# Side-chain chemistry at a nanobody interface with ClpS

A helical surface that mixes methionine, valine and proline with glutamates and amides poses a chemical problem: a binder must cover the nonpolar groups without depriving their polar neighbours of water or bonding partners. The surface studied here belonged to the ATP-dependent Clp protease adapter protein ClpS from Cyanophyceae, and the binder was a 120-residue nanobody.

Target sequence: MAVDTIKSRSTSTVRKPAPRYRVLLHNDDFNSMEYVVESLMKVVPSLSMPQAVNVMMQAHVSEVGVVIVCAQEHAEFYCEGLKGKGLTSSIEPEE

Starting nanobody: QLQLQESGPGLVKPSETLSLTCTVSGGSISTSWYLWSWIRQPPGKGLEWIGHITYSGYTFYNPSLKNRVTISVDTSKNQFSLKLSSVTAADTAVYYCARLDLRSGEYTSRGQGTLVTVSS

Predicted starting complex, target first:
Amino acid sequence: MAVDTIKSRSTSTVRKPAPRYRVLLHNDDFNSMEYVVESLMKVVPSLSMPQAVNVMMQAHVSEVGVVIVCAQEHAEFYCEGLKGKGLTSSIEPEE
Amino acid sequence: QLQLQESGPGLVKPSETLSLTCTVSGGSISTSWYLWSWIRQPPGKGLEWIGHITYSGYTFYNPSLKNRVTISVDTSKNQFSLKLSSVTAADTAVYYCARLDLRSGEYTSRGQGTLVTVSS
Repeated sequence: MAVDTIKSRSTSTVRKPAPRYRVLLHNDDFNSMEYVVESLMKVVPSLSMPQAVNVMMQAHVSEVGVVIVCAQEHAEFYCEGLKGKGLTSSIEPEE
Repeated sequence: QLQLQESGPGLVKPSETLSLTCTVSGGSISTSWYLWSWIRQPPGKGLEWIGHITYSGYTFYNPSLKNRVTISVDTSKNQFSLKLSSVTAADTAVYYCARLDLRSGEYTSRGQGTLVTVSS
């Protein structure tokens, strides 16, 4: 557990979950469906092939697909990895 | 060789639900790199995709139909199905089931098609 900045407080603040971020894939007219699916699986190894296909198809039919929801540091890492594969990606707070 | 065969009623009354099943033979529906698809061709018109499903159950629907369409898969029977609710005469078409190959982006297998007429 990371040590929180000490506040004049009770002990409960370390229990709140870190904010979560969505990693987004945007529609891509340039890359083949196969390339997008393979790139998703390489950058985000926890995605199964059916999950990667789902993300690719959501971006294709609805302009955007949600790749994964995770902590900000991992979301930034995945987003940069997807951009490194030539895909269009961004992150946003889950809320 | 992979074969797809549509089955279901050829006549459906207005406001009722059109229900079709596609039986896949000569290969497994539980395969990567494919989507299992319903497409249709209304009389005198081009092909219109209805939707796709993965063997694991993820669905993707044509936005113009999405409020009325349900596609499902039963891997134990090597089948996938279409239900289209609240049909009208505009839903009269030849309905095809097909396999979309994600590597090529093309339908690589297609059934012979079945005419469904919506009429009183």

Every structure and binding outcome described here was computed rather than measured. Residues are numbered sequentially along each chain, not by an antibody scheme. All mutations were in the nanobody, and each variant was built on and compared with the best design so far, called the template.

## F60I

Phe60, in CDR2, lay against Asn54, Met57 and Gln58 of the target. When it was changed to isoleucine, what followed was a predicted impairment of binding, and the template was kept. The variant could not be placed reliably on ClpS, so no contacts explained the loss.

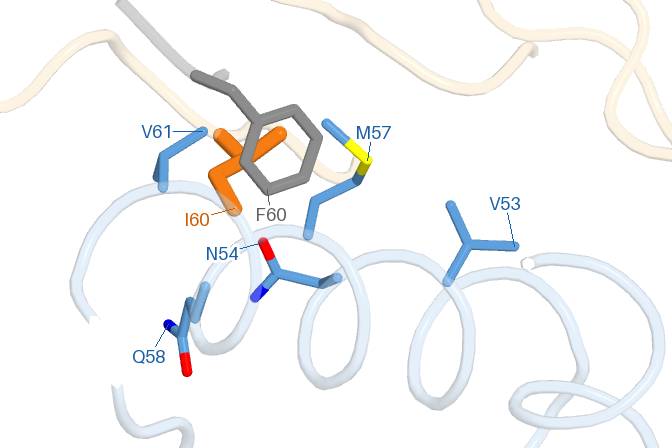
F60I near target Asn54, Met57 and Gln58, with the old side chain in gray, the new one in orange and target residues in blue. Only one of the repeated predictions is pictured each time, with dashes for its possible hydrogen bonds; a bond that most other predictions lack is treated as absent in the text.

## S32K

Ser32, in CDR1, touched target Met49. With lysine in its place, predicted affinity decreased relative to the template, and the mutation was dropped. The bound arrangement was uncertain, but a long, positively charged side chain may have been poorly suited to this position.

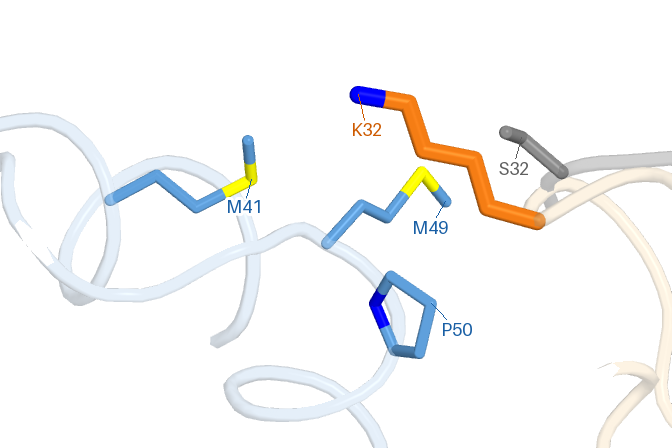
S32K laid onto the earlier design's pose, with target Met41, Met49 and Pro50.

## F60T

Threonine replaced the Phe60 ring that met target Asn54, Met57 and Gln58. Computed affinity turned out about the same, and the template retained phenylalanine. No dependable pose emerged. Because threonine was tolerated where isoleucine was not, loss of the ring alone could not account for the earlier result.

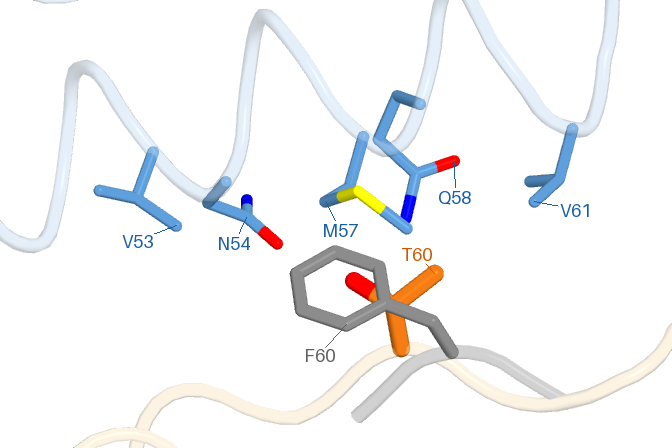
F60T with target Val53, Asn54, Met57, Gln58 and Val61.

## S32G/Y58N

Glycine replaced Ser32, next to target Met49, and asparagine replaced Tyr58, a CDR2 residue resting on target Pro50, Gln51 and Asn54. In the prediction, the pair seemed to hurt binding and was set aside. The geometry was unresolved, and this variant alone could not separate added loop flexibility from lost aromatic surface.

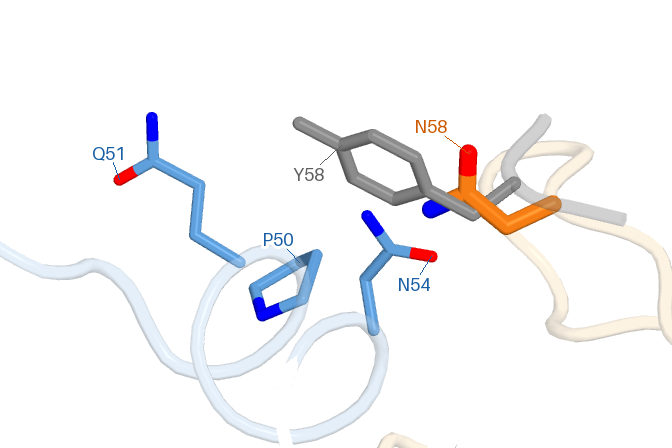
The Y58N mutation of S32G/Y58N, with target Pro50, Gln51 and Asn54.

## Y58N

The nanobody was next changed at Tyr58 alone, removing the ring beside target Pro50, Gln51 and Asn54. Modelled binding was impaired, so tyrosine stayed. Although no trustworthy complex was obtained, Y58N was evidently sufficient for a loss without S32G. Aromatic rings often stack against proline, an interaction that a short amide would probably reproduce poorly.

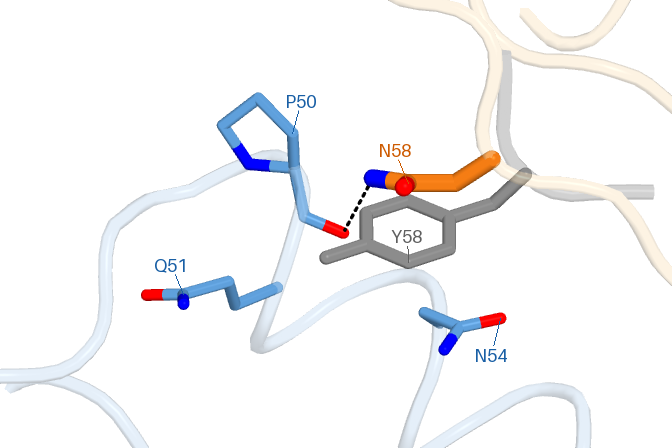
Y58N alone, with target Pro50, Gln51 and Asn54.

## Y55R

Tyr55, in CDR2, only grazed target Pro50. Following its mutation to arginine, predicted affinity decreased, and the template stood. The variant's placement was uncertain, and so marginal an original contact did little to explain the result. The added positive charge or an altered loop shape may have contributed.

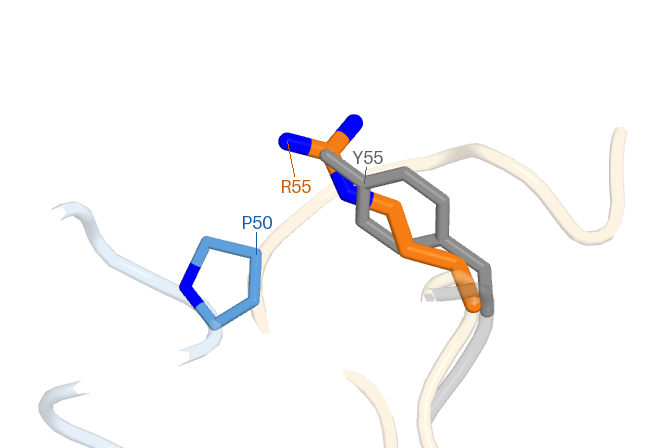
Y55R superposed on the earlier design's pose, with target Pro50.

## S56V

Ser56, a CDR2 residue in contact with target Pro50, was mutated to valine. Predicted affinity turned out higher, and this variant became the template. Val56 touched the same proline. A proline ring offers carbon surface and no side-chain hydrogen bonding, so methyl groups plausibly suited it better than a hydroxyl.

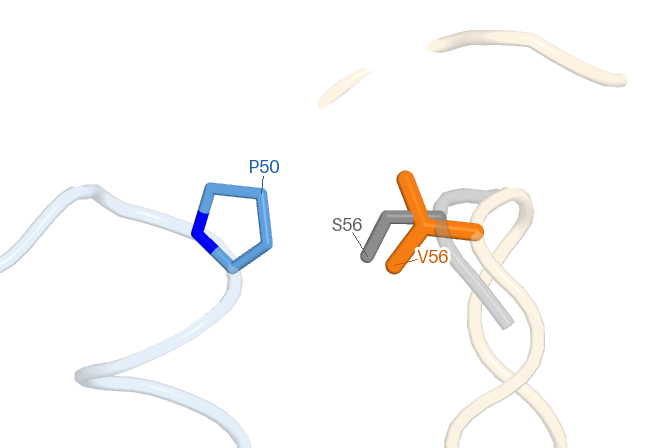
S56V beside target Pro50.

## Y58R

In the new template, Tyr58 contacted target Pro50 and Asn54. Arginine at this position seemed to hurt modelled binding severely and was rejected. No reliable pose was found. With asparagine and arginine both disfavoured, the likely requirement was the tyrosine ring, which polar side chains of either length could not replace.

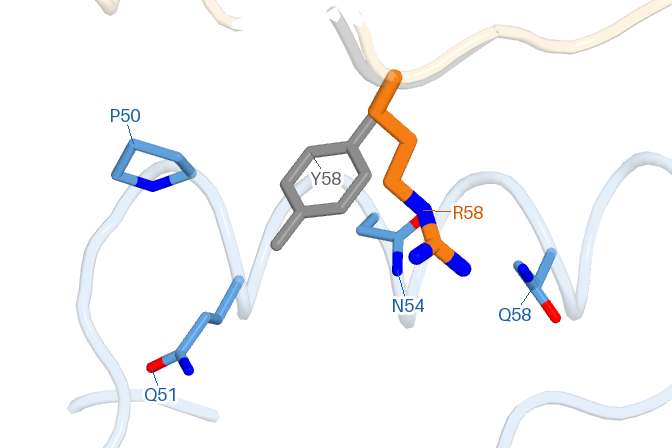
Y58R laid onto the earlier design's pose, with target Pro50, Gln51, Asn54 and Gln58.

## S32D

Ser32, still adjoining target Met49, was changed to aspartate. A predicted enhancement of binding followed, and S32D joined S56V in the template. Asp32 kept the Met49 contact with no salt bridge evident, so the contacts did not explain the gain. The opposite response to lysine suggested a preference for a short or negatively charged side chain.

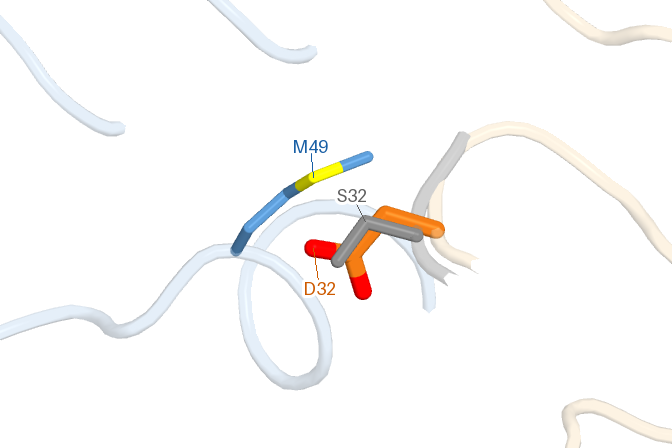
S32D beside target Met49.

## T54Y/R103K

Tyrosine replaced Thr54 of CDR2, which scarcely reached target Val53, and lysine replaced Arg103 of CDR3, which lay against target Glu34 and formed a salt bridge with it. Computed affinity increased over the template, and both mutations were carried forward.

Tyr54 covered target Pro50 and Val53, while Lys103 stayed against Glu34 without the salt bridge. Nanobody Phe60 also gained a contact with target Val61. Broader nonpolar burial may have outweighed the lost ion pair, although neither mutation was tested alone.

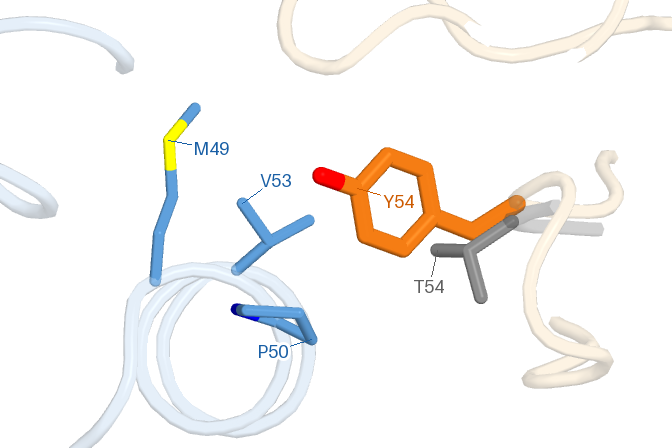
The T54Y mutation of T54Y/R103K, with target Met49, Pro50 and Val53.

## D32L/Y54T

Asp32, beside target Met49, became leucine, while Tyr54, over target Pro50 and Val53, reverted to threonine. Predicted affinity turned out far lower, and neither mutation was kept. The complex could not be modelled with confidence. Loss of the ring, replacement of the carboxylate, or both could have been responsible.

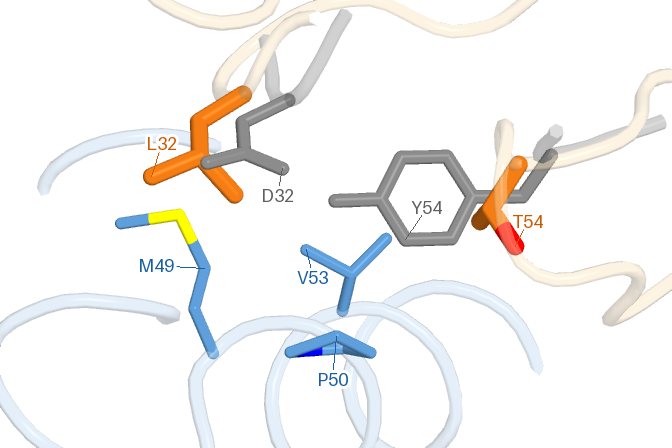
D32L/Y54T with target Met49, Pro50 and Val53.

## F60M/L102W

Methionine replaced Phe60, which now touched target Asn54, Met57 and Val61, and tryptophan replaced Leu102 of CDR3, which met target Val53. The combination seemed to hurt predicted binding greatly and was discarded. An indole might have crowded the space that leucine occupied, but without a credible pose or single mutants this remained conjecture.

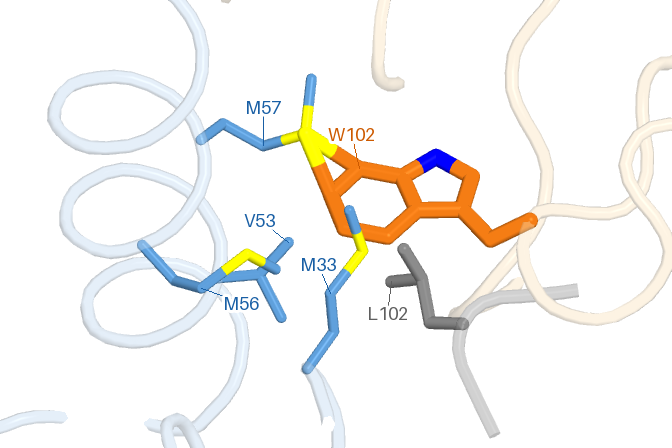
The L102W mutation of F60M/L102W, with target Met33, Val53, Met56 and Met57.

## Y54A/F60S

Tyr54, on target Pro50 and Val53, was changed to alanine, and Phe60, on target Asn54, Met57 and Val61, to serine. A large impairment of computed binding followed, leaving the template unchanged. The binding mode was undetermined. Removing both rings probably sacrificed much buried surface, though the earlier tolerance of F60T cautioned against blaming position 60 alone.

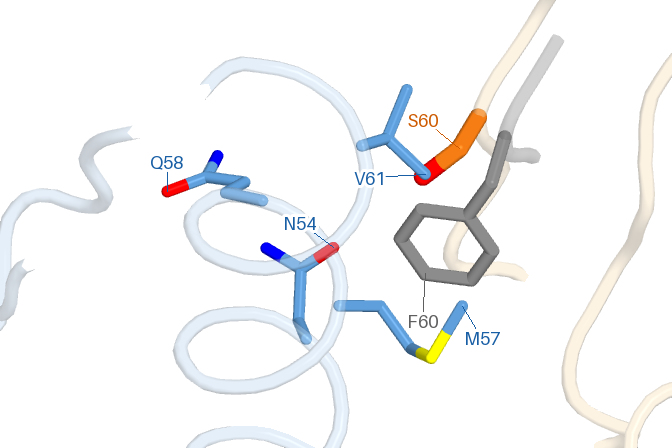
The F60S mutation of Y54A/F60S, with target Asn54, Met57, Gln58 and Val61.

## Y58W/L102Y

Tryptophan replaced Tyr58, against target Pro50 and Asn54, and tyrosine replaced Leu102, against target Val53. Predicted affinity decreased sharply relative to the template, which was retained. No convincing arrangement was obtained. Both side chains had grown, so crowding was plausible, but its source could not be assigned to either position.

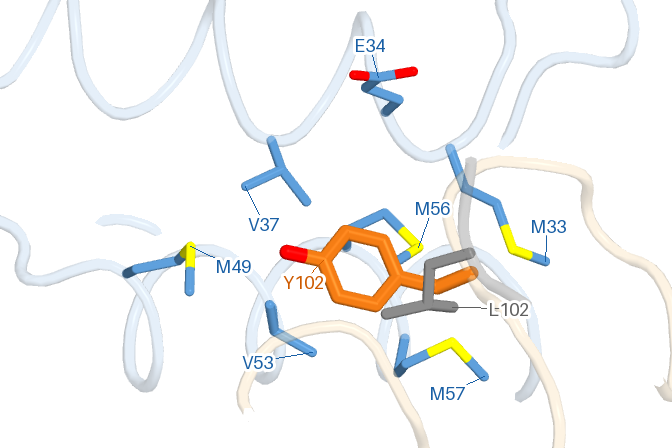
The L102Y mutation of Y58W/L102Y, with target residues including Met33, Val53 and Met57.

## L35D

Leu35, in CDR1, sat against target Met57 and was mutated to aspartate. Modelled affinity turned out much lower, and leucine was kept. Although the variant's pose was uncertain, the likely cost was desolvation: a carboxylate buried beside methionine would give up water without gaining a charged partner.

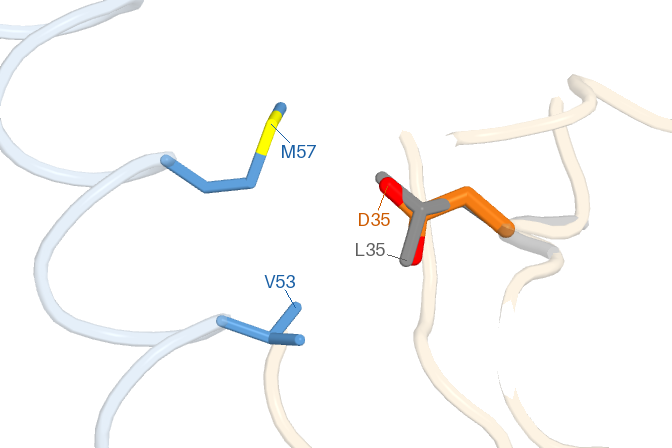
L35D superposed on the earlier design's pose, with target Val53 and Met57.

## L100F

Leu100, in CDR3, made no persistent contact with ClpS. Phenylalanine there seemed to help predicted binding and was adopted into the template. Phe100 reached target Met33, while nanobody Phe60 lost its contact with target Val61. The larger ring probably spanned a gap that leucine could not, and aromatic rings generally pair well with methionine's polarizable thioether.

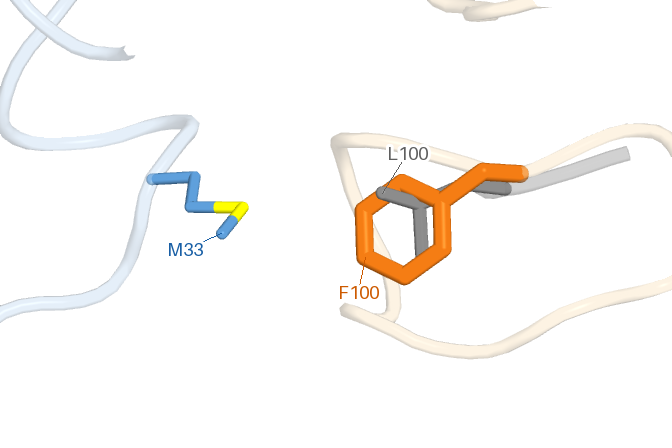
L100F beside target Met33.

## F100N

Phe100, in contact with target Met33, was changed to asparagine. What followed was a large predicted impairment, and phenylalanine was retained. The nanobody adopted a different pose, in which Asn100 formed a hydrogen bond to target Asn54. That bond apparently did not compensate for giving up the original nonpolar fit.

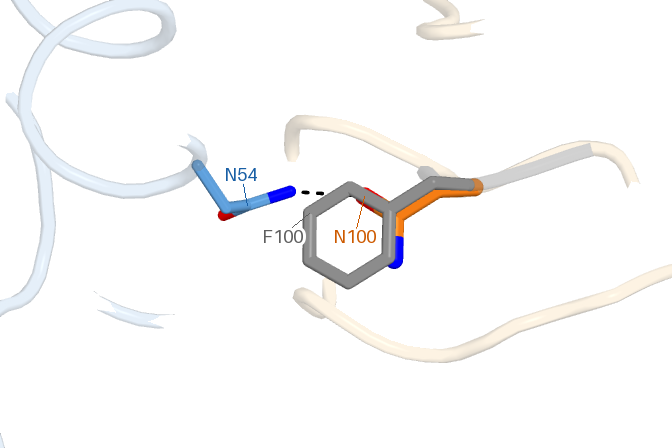
F100N with target Asn54, the old binder laid onto the new pose.

## The final design and the preferences of ClpS

The best design overall was S32D/T54Y/S56V/L100F/R103K. It ranked far above the starting nanobody in predicted binding, and its interface was modelled with confidence.

Final nanobody: QLQLQESGPGLVKPSETLSLTCTVSGGSISTDWYLWSWIRQPPGKGLEWIGHIYYVGYTFYNPSLKNRVTISVDTSKNQFSLKLSSVTAADTAVYYCARFDLKSGEYTSRGQGTLVTVSS

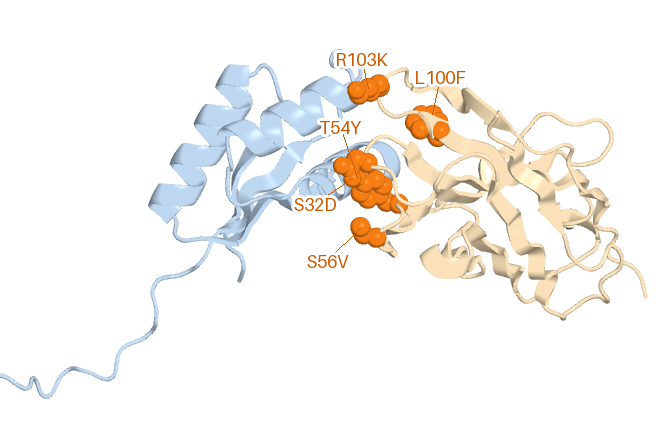
The whole final complex, with ClpS in pale blue, the nanobody in pale orange and side chains that differ from the start as orange spheres.

The predictions favoured nonpolar coverage of the target's helices. In CDR2, the aromatic Tyr54 and Tyr58 and the small, nonpolar Val56 converged on target Pro50, with the tyrosines extending to target Val53 and Asn54, respectively. In CDR3, aromatic Phe100 and aliphatic Leu102 shared target Met33, and Leu102 also met Val53. Nanobody Leu35 and Phe60 covered target Met57, although position 60 followed no simple rule.

Elsewhere, the predictions preferred aspartate to serine or lysine at nanobody position 32. Lys103 was accommodated beside target Glu34 without a salt bridge, at least alongside Tyr54. Nanobody Trp33 contacted target Glu34, Val37 and Met49, and framework Trp49 touched target Val61, but neither tryptophan was varied.

The nanobody substitutions disfavoured on their own were lysine at 32, aspartate at 35, arginine at 55, asparagine or arginine at 58, isoleucine at 60 and asparagine at 100. Large aromatics at 102 and removal of the ring at 54 were also suspect, though tested only in pairs. Overall, the predictions favoured closely fitted rings and aliphatic groups over the target's proline, valine and central methionines, with added charges and amides kept away from that core.